Client: The target is a DUF6173 family protein from Clostridiaceae: MELNYLNASGKSAVTGNPPLKEILNAIQAFEQNLEEHQEIALKLGGFGQSLTMFAEEIQCINDNMILFKGVSPHGEACTLIQHISQVNFILAAVPKSRDAETARRIKFMI

The starting antibody Fv, numbered sequentially along each chain, is: VH: EVQLVESGGGLVQPGGSLRLSCATSGYSFNLYYMHWVRQAPGKGLEWVASIDPSSGSTNYNQRFKGRFTISLDKSKRTAYLQMNSLRAEDTAVYYCASSGFDILDYWGQGTLVTVSS VL: DIQMTQSPSSLSASVGDRVTITCRASQSLSGLFSDDLHWYQQKPGKAPKVLISYVPRLVSGVPSRFSGSGSGTDFTLTISSLQPEDFATYYCQHYDNGPFTFGQGTKVEIK

Predicted starting complex, target first:
Amino acid sequence: MELNYLNASGKSAVTGNPPLKEILNAIQAFEQNLEEHQEIALKLGGFGQSLTMFAEEIQCINDNMILFKGVSPHGEACTLIQHISQVNFILAAVPKSRDAETARRIKFMI
Amino acid sequence: EVQLVESGGGLVQPGGSLRLSCATSGYSFNLYYMHWVRQAPGKGLEWVASIDPSSGSTNYNQRFKGRFTISLDKSKRTAYLQMNSLRAEDTAVYYCASSGFDILDYWGQGTLVTVSS
Amino acid sequence: DIQMTQSPSSLSASVGDRVTITCRASQSLSGLFSDDLHWYQQKPGKAPKVLISYVPRLVSGVPSRFSGSGSGTDFTLTISSLQPEDFATYYCQHYDNGPFTFGQGTKVEIK
């Protein structure tokens, strides 16, 4: 079973309550279309508050929970946990960090 | 090898019209928003308009709404800025730029528009 | 709408000097993990390029003599030891869910 792709224009958002597979496939498709020097900034969509982290790993818990691990712009470890019914984030294509040899790509821990 | 190339700038009389083009290559066209940003001589950067190639949605600096229209041709991977009712204060270098979201990652080298009698 | 004011508008400095440029936002830019304020460098006759995305994060290819700091409404770009290639105009920028807003720019000139 394949997930539907979301638009990869940098305002791509995952909202509503889609099946987990669709969420994962959408993130993978977005990442596959990035330029080599670019990586994903994960941003909260629809909450009105600015929140940005650079995702490194996605883990799925009990088919209902998505855990994003990554770093803040300050380089501090961050974890975002969302229930799939409350998924509301934006995938933004941004330039990679100076200190990284290669742009971040997300490790999927399914 | 991302390239954004503006064209269509030049000298135009007040009240005239001009259409700028931004030809793009070397990246996934639907991934990035397209923008026009202008810079009057000796002045700072001023955002003009944006378009989402995937949906066609547009957003304008209200200062220019009604006179300037952003559009695109997906088959040519090209964005346009139609400028009408031009005034002397519209004299500027016009850049096209692209963003993945909130950062203007790629820029062209600009095209000069001079509005003078 | 959020407005951004840079200070100073221009400055003159010598190679090796420490240079500090400020950007003040009319409203707080603070989020949960980040402040979404970006810095650009523009050399004469050239298009701008990104130096800092989401203060203090330096982007690829930017020399370590550049640093960003600040939070909320007050932000600073610092060049620790000015080099000849750093004579340029610097802009802060924020995206406010539609508009791209730039500060007015700070021109750094050779003394």

Consultant: The structures and binding effects are model predictions, so experiments might show something different.

Client: What do light-chain F33N and S60G do?

Consultant: Predicted binding is stronger, and this mutant becomes the parent sequence. In CDR-L1, N33 gives up the phenylalanine's contact with target C78, but still touches L51 and adds a hydrogen bond to the T52 backbone. In CDR-L2, G60 loses the serine's side-chain contacts with target K96 while keeping the backbone hydrogen bond. The new polar contact may help, though neither substitution is tested alone.

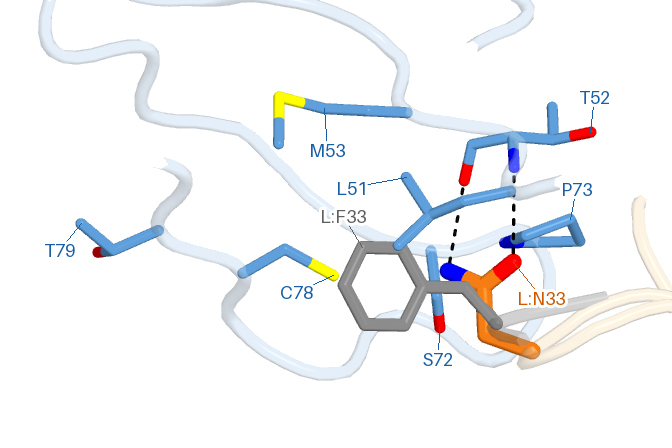
Light-chain F33N near target L51, T52 and C78, with the old side chain gray, the new one orange and target residues blue. Each close-up shows one of several predicted models, with close polar atoms joined by dashes; some don't hold up in repeat predictions, and the text doesn't count them.

Client: What about heavy-chain G100Y and D105A, in CDR-H3?

Consultant: They weaken predicted binding, so the parent sequence stays. Unlike glycine, Y100 rests against target F30 and L91 and forms a backbone hydrogen bond with A93. However, A105 loses the aspartate's hydrogen bond to target Q38 and its contact with P95, and heavy-chain D102 loses its salt bridge to target K43. These losses may outweigh the added packing.

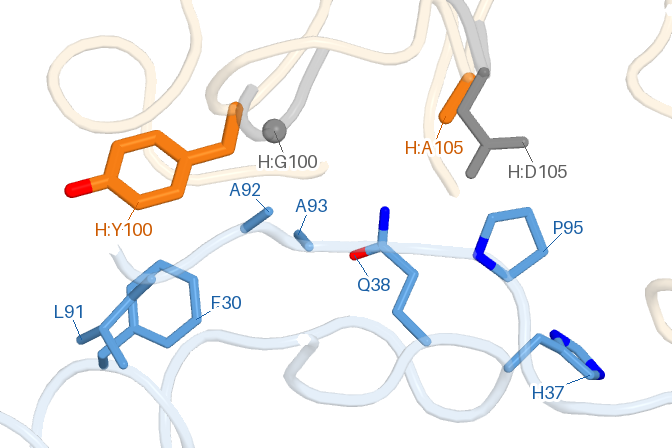
Heavy-chain G100Y and D105A with target F30, Q38, L91, A93 and P95.

Client: And light-chain L32D with N33F?

Consultant: Predicted binding is weaker. In CDR-L1, D32 still touches target L51, but loses the leucine's contact with Q49 and backbone pairing with S50. Restoring F33 removes the hydrogen bond to target T52. This suggests that bonds to this stretch of target backbone matter.

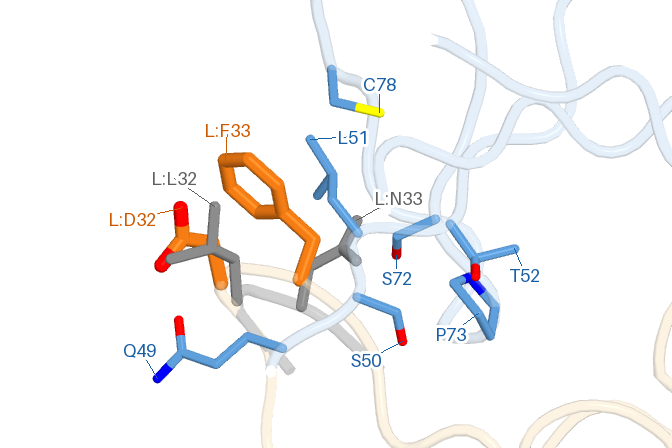
Light-chain L32D and N33F beside target Q49, S50, L51 and T52.

Client: How does heavy-chain F101E fare with light-chain V55L?

Consultant: This mutant is predicted to bind more weakly. In CDR-H3, F101 lies against target K43, I90 and A92. Glutamate keeps only the latter two, forming no salt bridge with the lysine, and light-chain D36 loses its own bridge to it. A charge probably suits this largely nonpolar patch poorly. Light-chain position 55 only grazes the target either way.

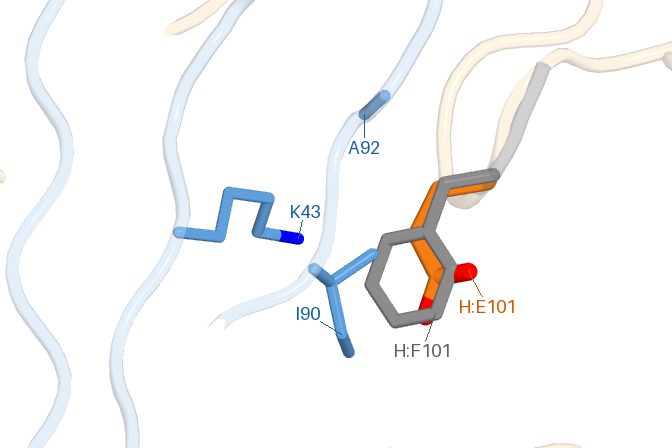
Heavy-chain F101E with target K43, I90 and A92.

Client: What happens with heavy-chain F101W and Y106L?

Consultant: Predicted binding is much weaker. In the parent sequence, F101 covers the target's K43, I90 and A92, while Y106 touches target Q38. The mutant cannot be placed reliably on the target, so there are no new contacts to explain the drop.

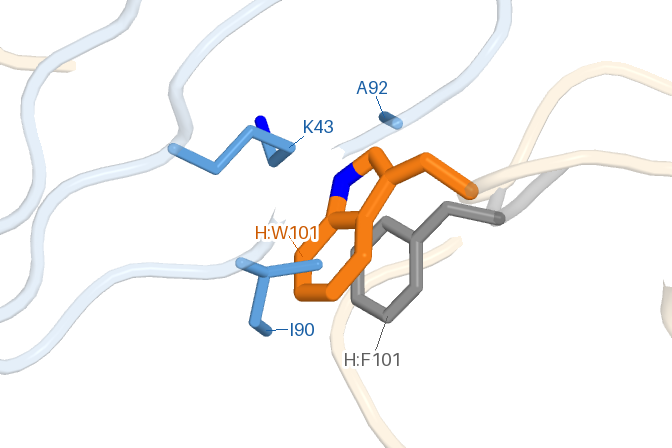
Heavy-chain F101W laid onto the parent sequence's pose, near target K43, I90 and A92.

Client: And heavy-chain G26E with light-chain P56N?

Consultant: Here too, predicted binding is far weaker. G26 in CDR-H1 only brushes target E35, and P56 in CDR-L2 sits against target H74. The mutant's binding position is uncertain. Glycine and proline both influence loop shape, so replacing them could disturb the loops, but that is conjecture.

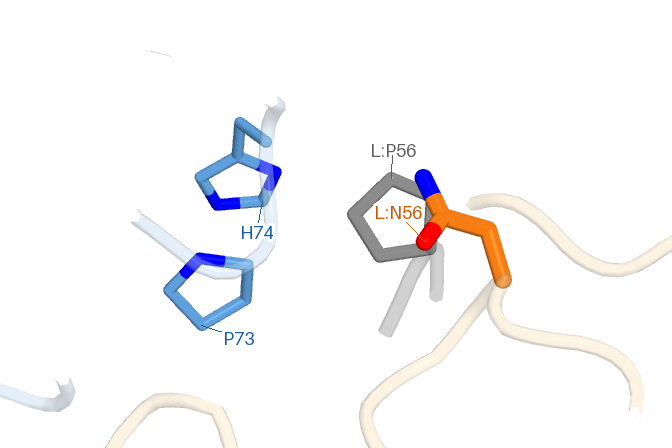
Light-chain P56N with target P73 and H74.

Client: What about heavy-chain Y32P with light-chain Y54M?

Consultant: The pair makes predicted binding much weaker. In CDR-H1, proline loses the tyrosine's hydrogen bond to target Q38 and its packing against Q38 and A93. Heavy-chain S28 and F29 gain contacts, but L31 leaves target F30 and N33, suggesting a rearranged loop. The salt bridge from heavy-chain D102 also disappears. In CDR-L2, M54 keeps target F54 but loses P73.

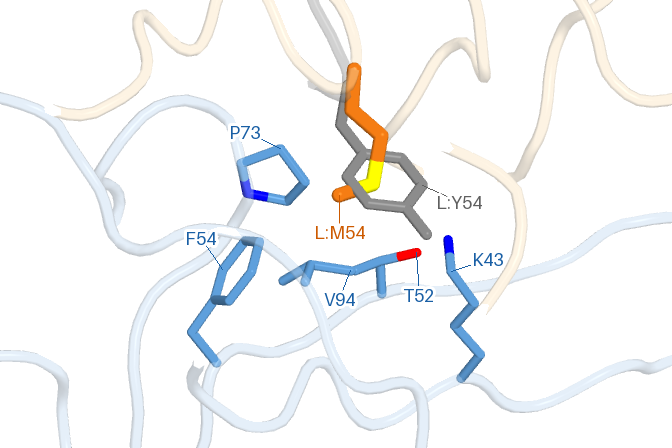
Light-chain Y54M near target T52, F54 and P73.

Client: How do light-chain G31T and Y54F compare with the parent sequence?

Consultant: Predicted binding comes out weaker. Position 31 in CDR-L1 scarcely reaches the target with either residue. The new phenylalanine keeps the tyrosine's contacts with target F54 and P73 and adds T52, so the contacts don't explain the decline.

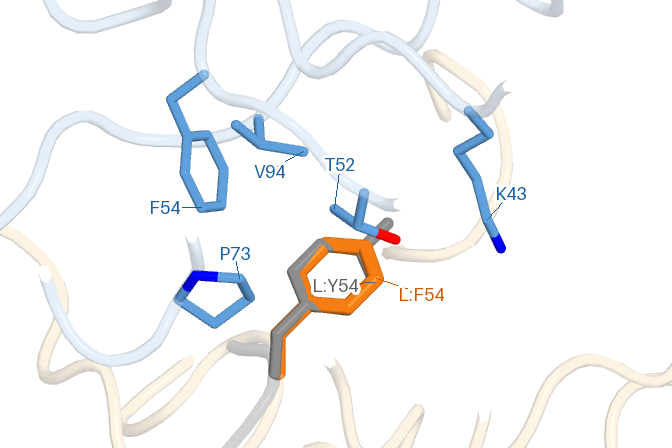
Light-chain Y54F near target T52, F54 and P73.

Client: What do heavy-chain G100L and F101W do?

Consultant: They leave predicted binding far weaker. L100 reaches target F30 and A93, where glycine makes little contact, but W101 loses target K43 while keeping I90 and A92. Heavy-chain Y32 also stops packing against target Q38. Two enlarged neighbors may crowd CDR-H3.

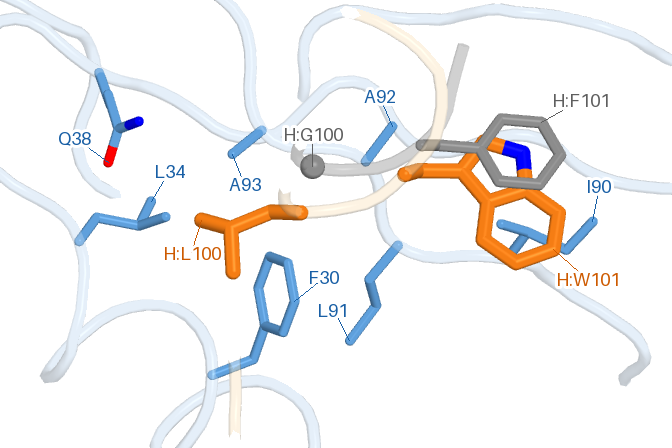
Heavy-chain G100L and F101W with target F30, I90, A92 and A93.

Client: And heavy-chain F101Y with light-chain V59Q?

Consultant: Much weaker binding is predicted. Y101 retains target K43, I90 and A92, and Q59 in CDR-L2 retains target P95. Some packing is gained elsewhere, but light-chain G60 loses its backbone bond to target K96, and heavy-chain V2 leaves target E35. Added polarity may be unwelcome, though the contacts hardly explain so large a drop.

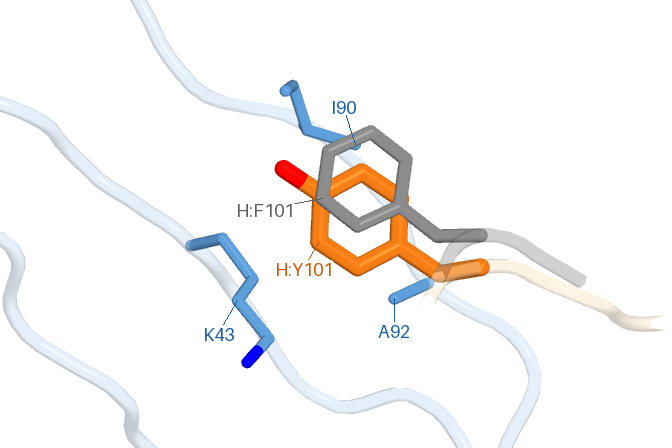
Heavy-chain F101Y beside target K43, I90 and A92.

Client: What about heavy-chain S28N and L31F?

Consultant: Predicted binding is stronger, and both CDR-H1 substitutions join the parent sequence. N28 hydrogen-bonds to target N33, as serine does. F31 keeps the leucine's contacts with target F30, N33 and L34 and also reaches A93, while heavy-chain Y106 gains contact with target E35. The larger ring plausibly fills a mostly nonpolar patch better, although its contribution isn't isolated.

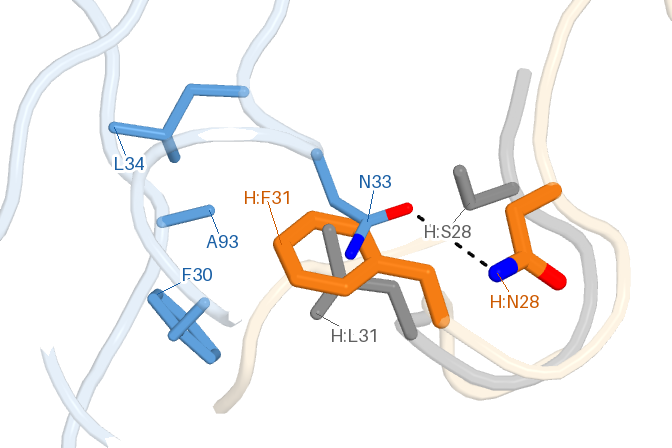
Heavy-chain S28N and L31F with target F30, N33, L34 and A93.

Client: How do light-chain G31R and G60A fare?

Consultant: They give weaker predicted binding. R31, like glycine, only skims target Q49 and S50. A60 keeps the backbone bond to target K96 and adds packing there. Elsewhere, light-chain L32 gains a hydrogen bond to target Q49, and heavy-chain Y106 loses target E35. These changes offer no clear cause.

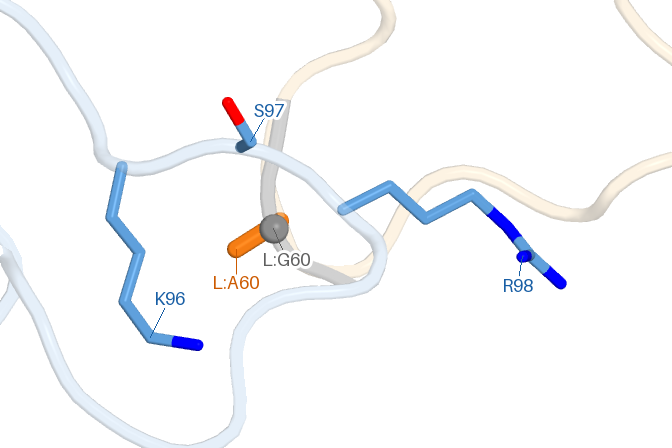
Light-chain G60A beside target K96, S97 and R98.

Client: And heavy-chain D105E with Y106H?

Consultant: Stronger binding is predicted, making this the parent sequence. In CDR-H3, E105 keeps the aspartate's hydrogen bonds to target H37 and Q38 and its contact with P95, and its longer chain also lies against H37. H106 trades the tyrosine's contacts with target H37 and E35 for a hydrogen bond to E35, which heavy-chain Y32 now bonds to as well. Together, the substitutions seem to fit this polar patch better.

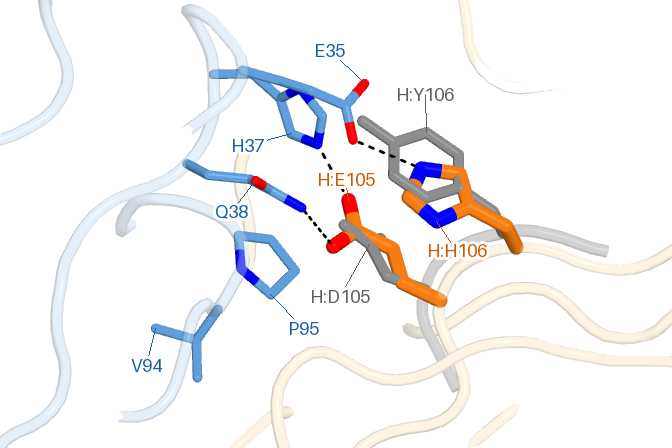
Heavy-chain D105E and Y106H with target E35, H37, Q38 and P95.

Client: What happens with light-chain S30L and G60E?

Consultant: Predicted binding weakens, so neither is kept. Position 30 in CDR-L1 makes no lasting target contact with either residue. E60 retains the backbone bond to target K96 and leans against it without forming a salt bridge. As with alanine, extra contact brings no evident benefit, perhaps because glycine's flexibility suits this position.

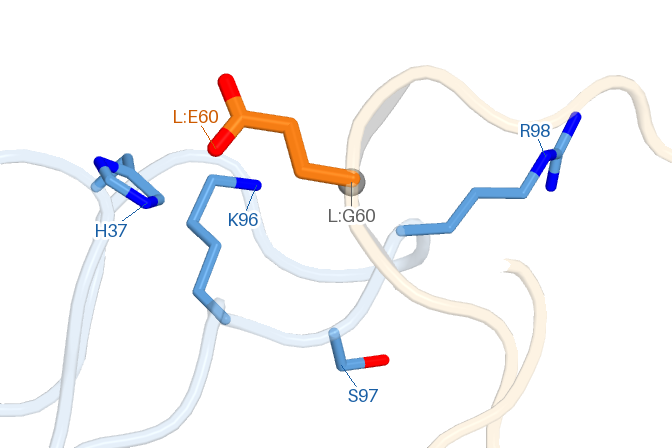
Light-chain G60E near target H37, K96, S97 and R98.

Client: What about heavy-chain Y32T and F101L?

Consultant: The mutant has weaker predicted binding. T32 loses the tyrosine's hydrogen bonds to target E35 and Q38, and L101 keeps target A92 but loses K43 and I90. Both smaller side chains seem to lack the reach of the rings they replace.

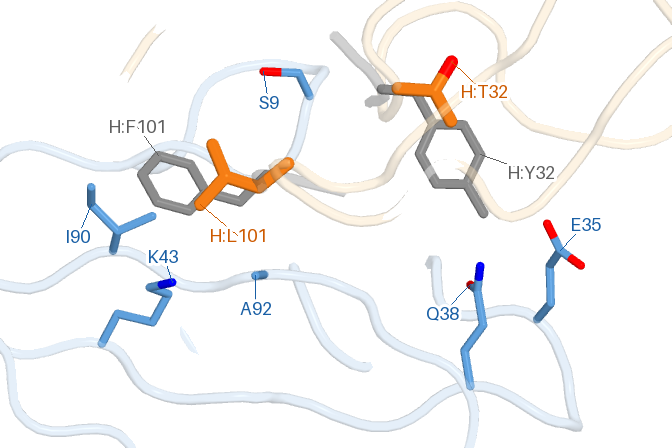
Heavy-chain Y32T and F101L with target E35, Q38, K43, I90 and A92.

Client: And heavy-chain F31Y with E105Y?

Consultant: Predicted binding is weaker. Y31 gains a hydrogen bond to target N33 but loses L34 and A93. Y105 rests against target Q38 and P95 without the glutamate's hydrogen bonds to H37 and Q38, and heavy-chain Y32 also loses its bond to Q38. Poorer packing and a thinner polar network may both contribute.

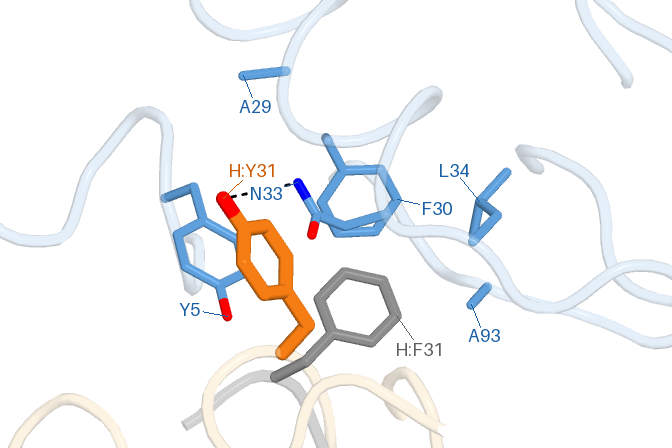
Heavy-chain F31Y near target F30, N33, L34 and A93.

Client: Which design is best overall?

Consultant: The one carrying light-chain F33N and S60G with heavy-chain S28N, L31F, D105E and Y106H. Its predicted binding is far stronger than the starting design's, and its interface is modelled with confidence: VH: EVQLVESGGGLVQPGGSLRLSCATSGYNFNFYYMHWVRQAPGKGLEWVASIDPSSGSTNYNQRFKGRFTISLDKSKRTAYLQMNSLRAEDTAVYYCASSGFDILEHWGQGTLVTVSS VL: DIQMTQSPSSLSASVGDRVTITCRASQSLSGLNSDDLHWYQQKPGKAPKVLISYVPRLVGGVPSRFSGSGSGTDFTLTISSLQPEDFATYYCQHYDNGPFTFGQGTKVEIK

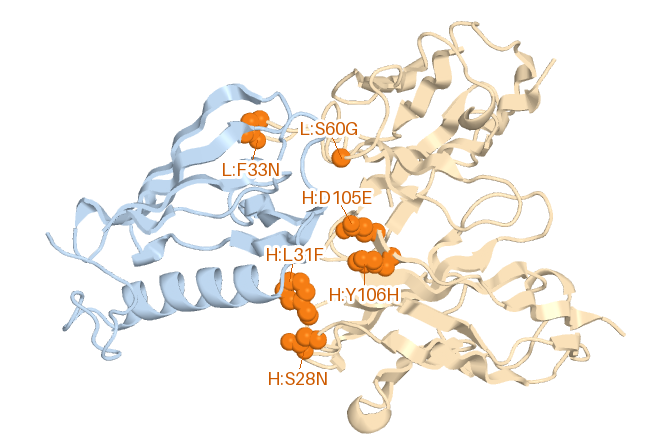
The final complex, with the target pale blue, the binder pale orange and side chains that differ from the start as orange spheres.

Client: What does this target want from a binder?

Consultant: The substitutions come in pairs, so individual preferences are inferences. The predictions favor phenylalanine at heavy-chain 31, against target F30, L34 and A93, and at heavy-chain 101, against target K43, I90 and A92. They favor hydrogen-bonding side chains at heavy-chain N28, Y32, E105 and H106, facing target N33, E35, H37 and Q38.

Heavy-chain D102 and light-chain D36 supply negative charge for target K43, and light-chain R57 pairs with target E39. Light-chain L32, N33, L58 and G60 bond to the target's backbone, while light-chain Y54 lays a ring against target F54 and P73.

The predictions argue against enlarging heavy-chain G100 or light-chain G31 and G60, replacing heavy-chain Y32 or F101 or light-chain Y54, and removing the hydrogen bonds at heavy-chain 105. They favor added packing that leaves the surrounding polar network intact.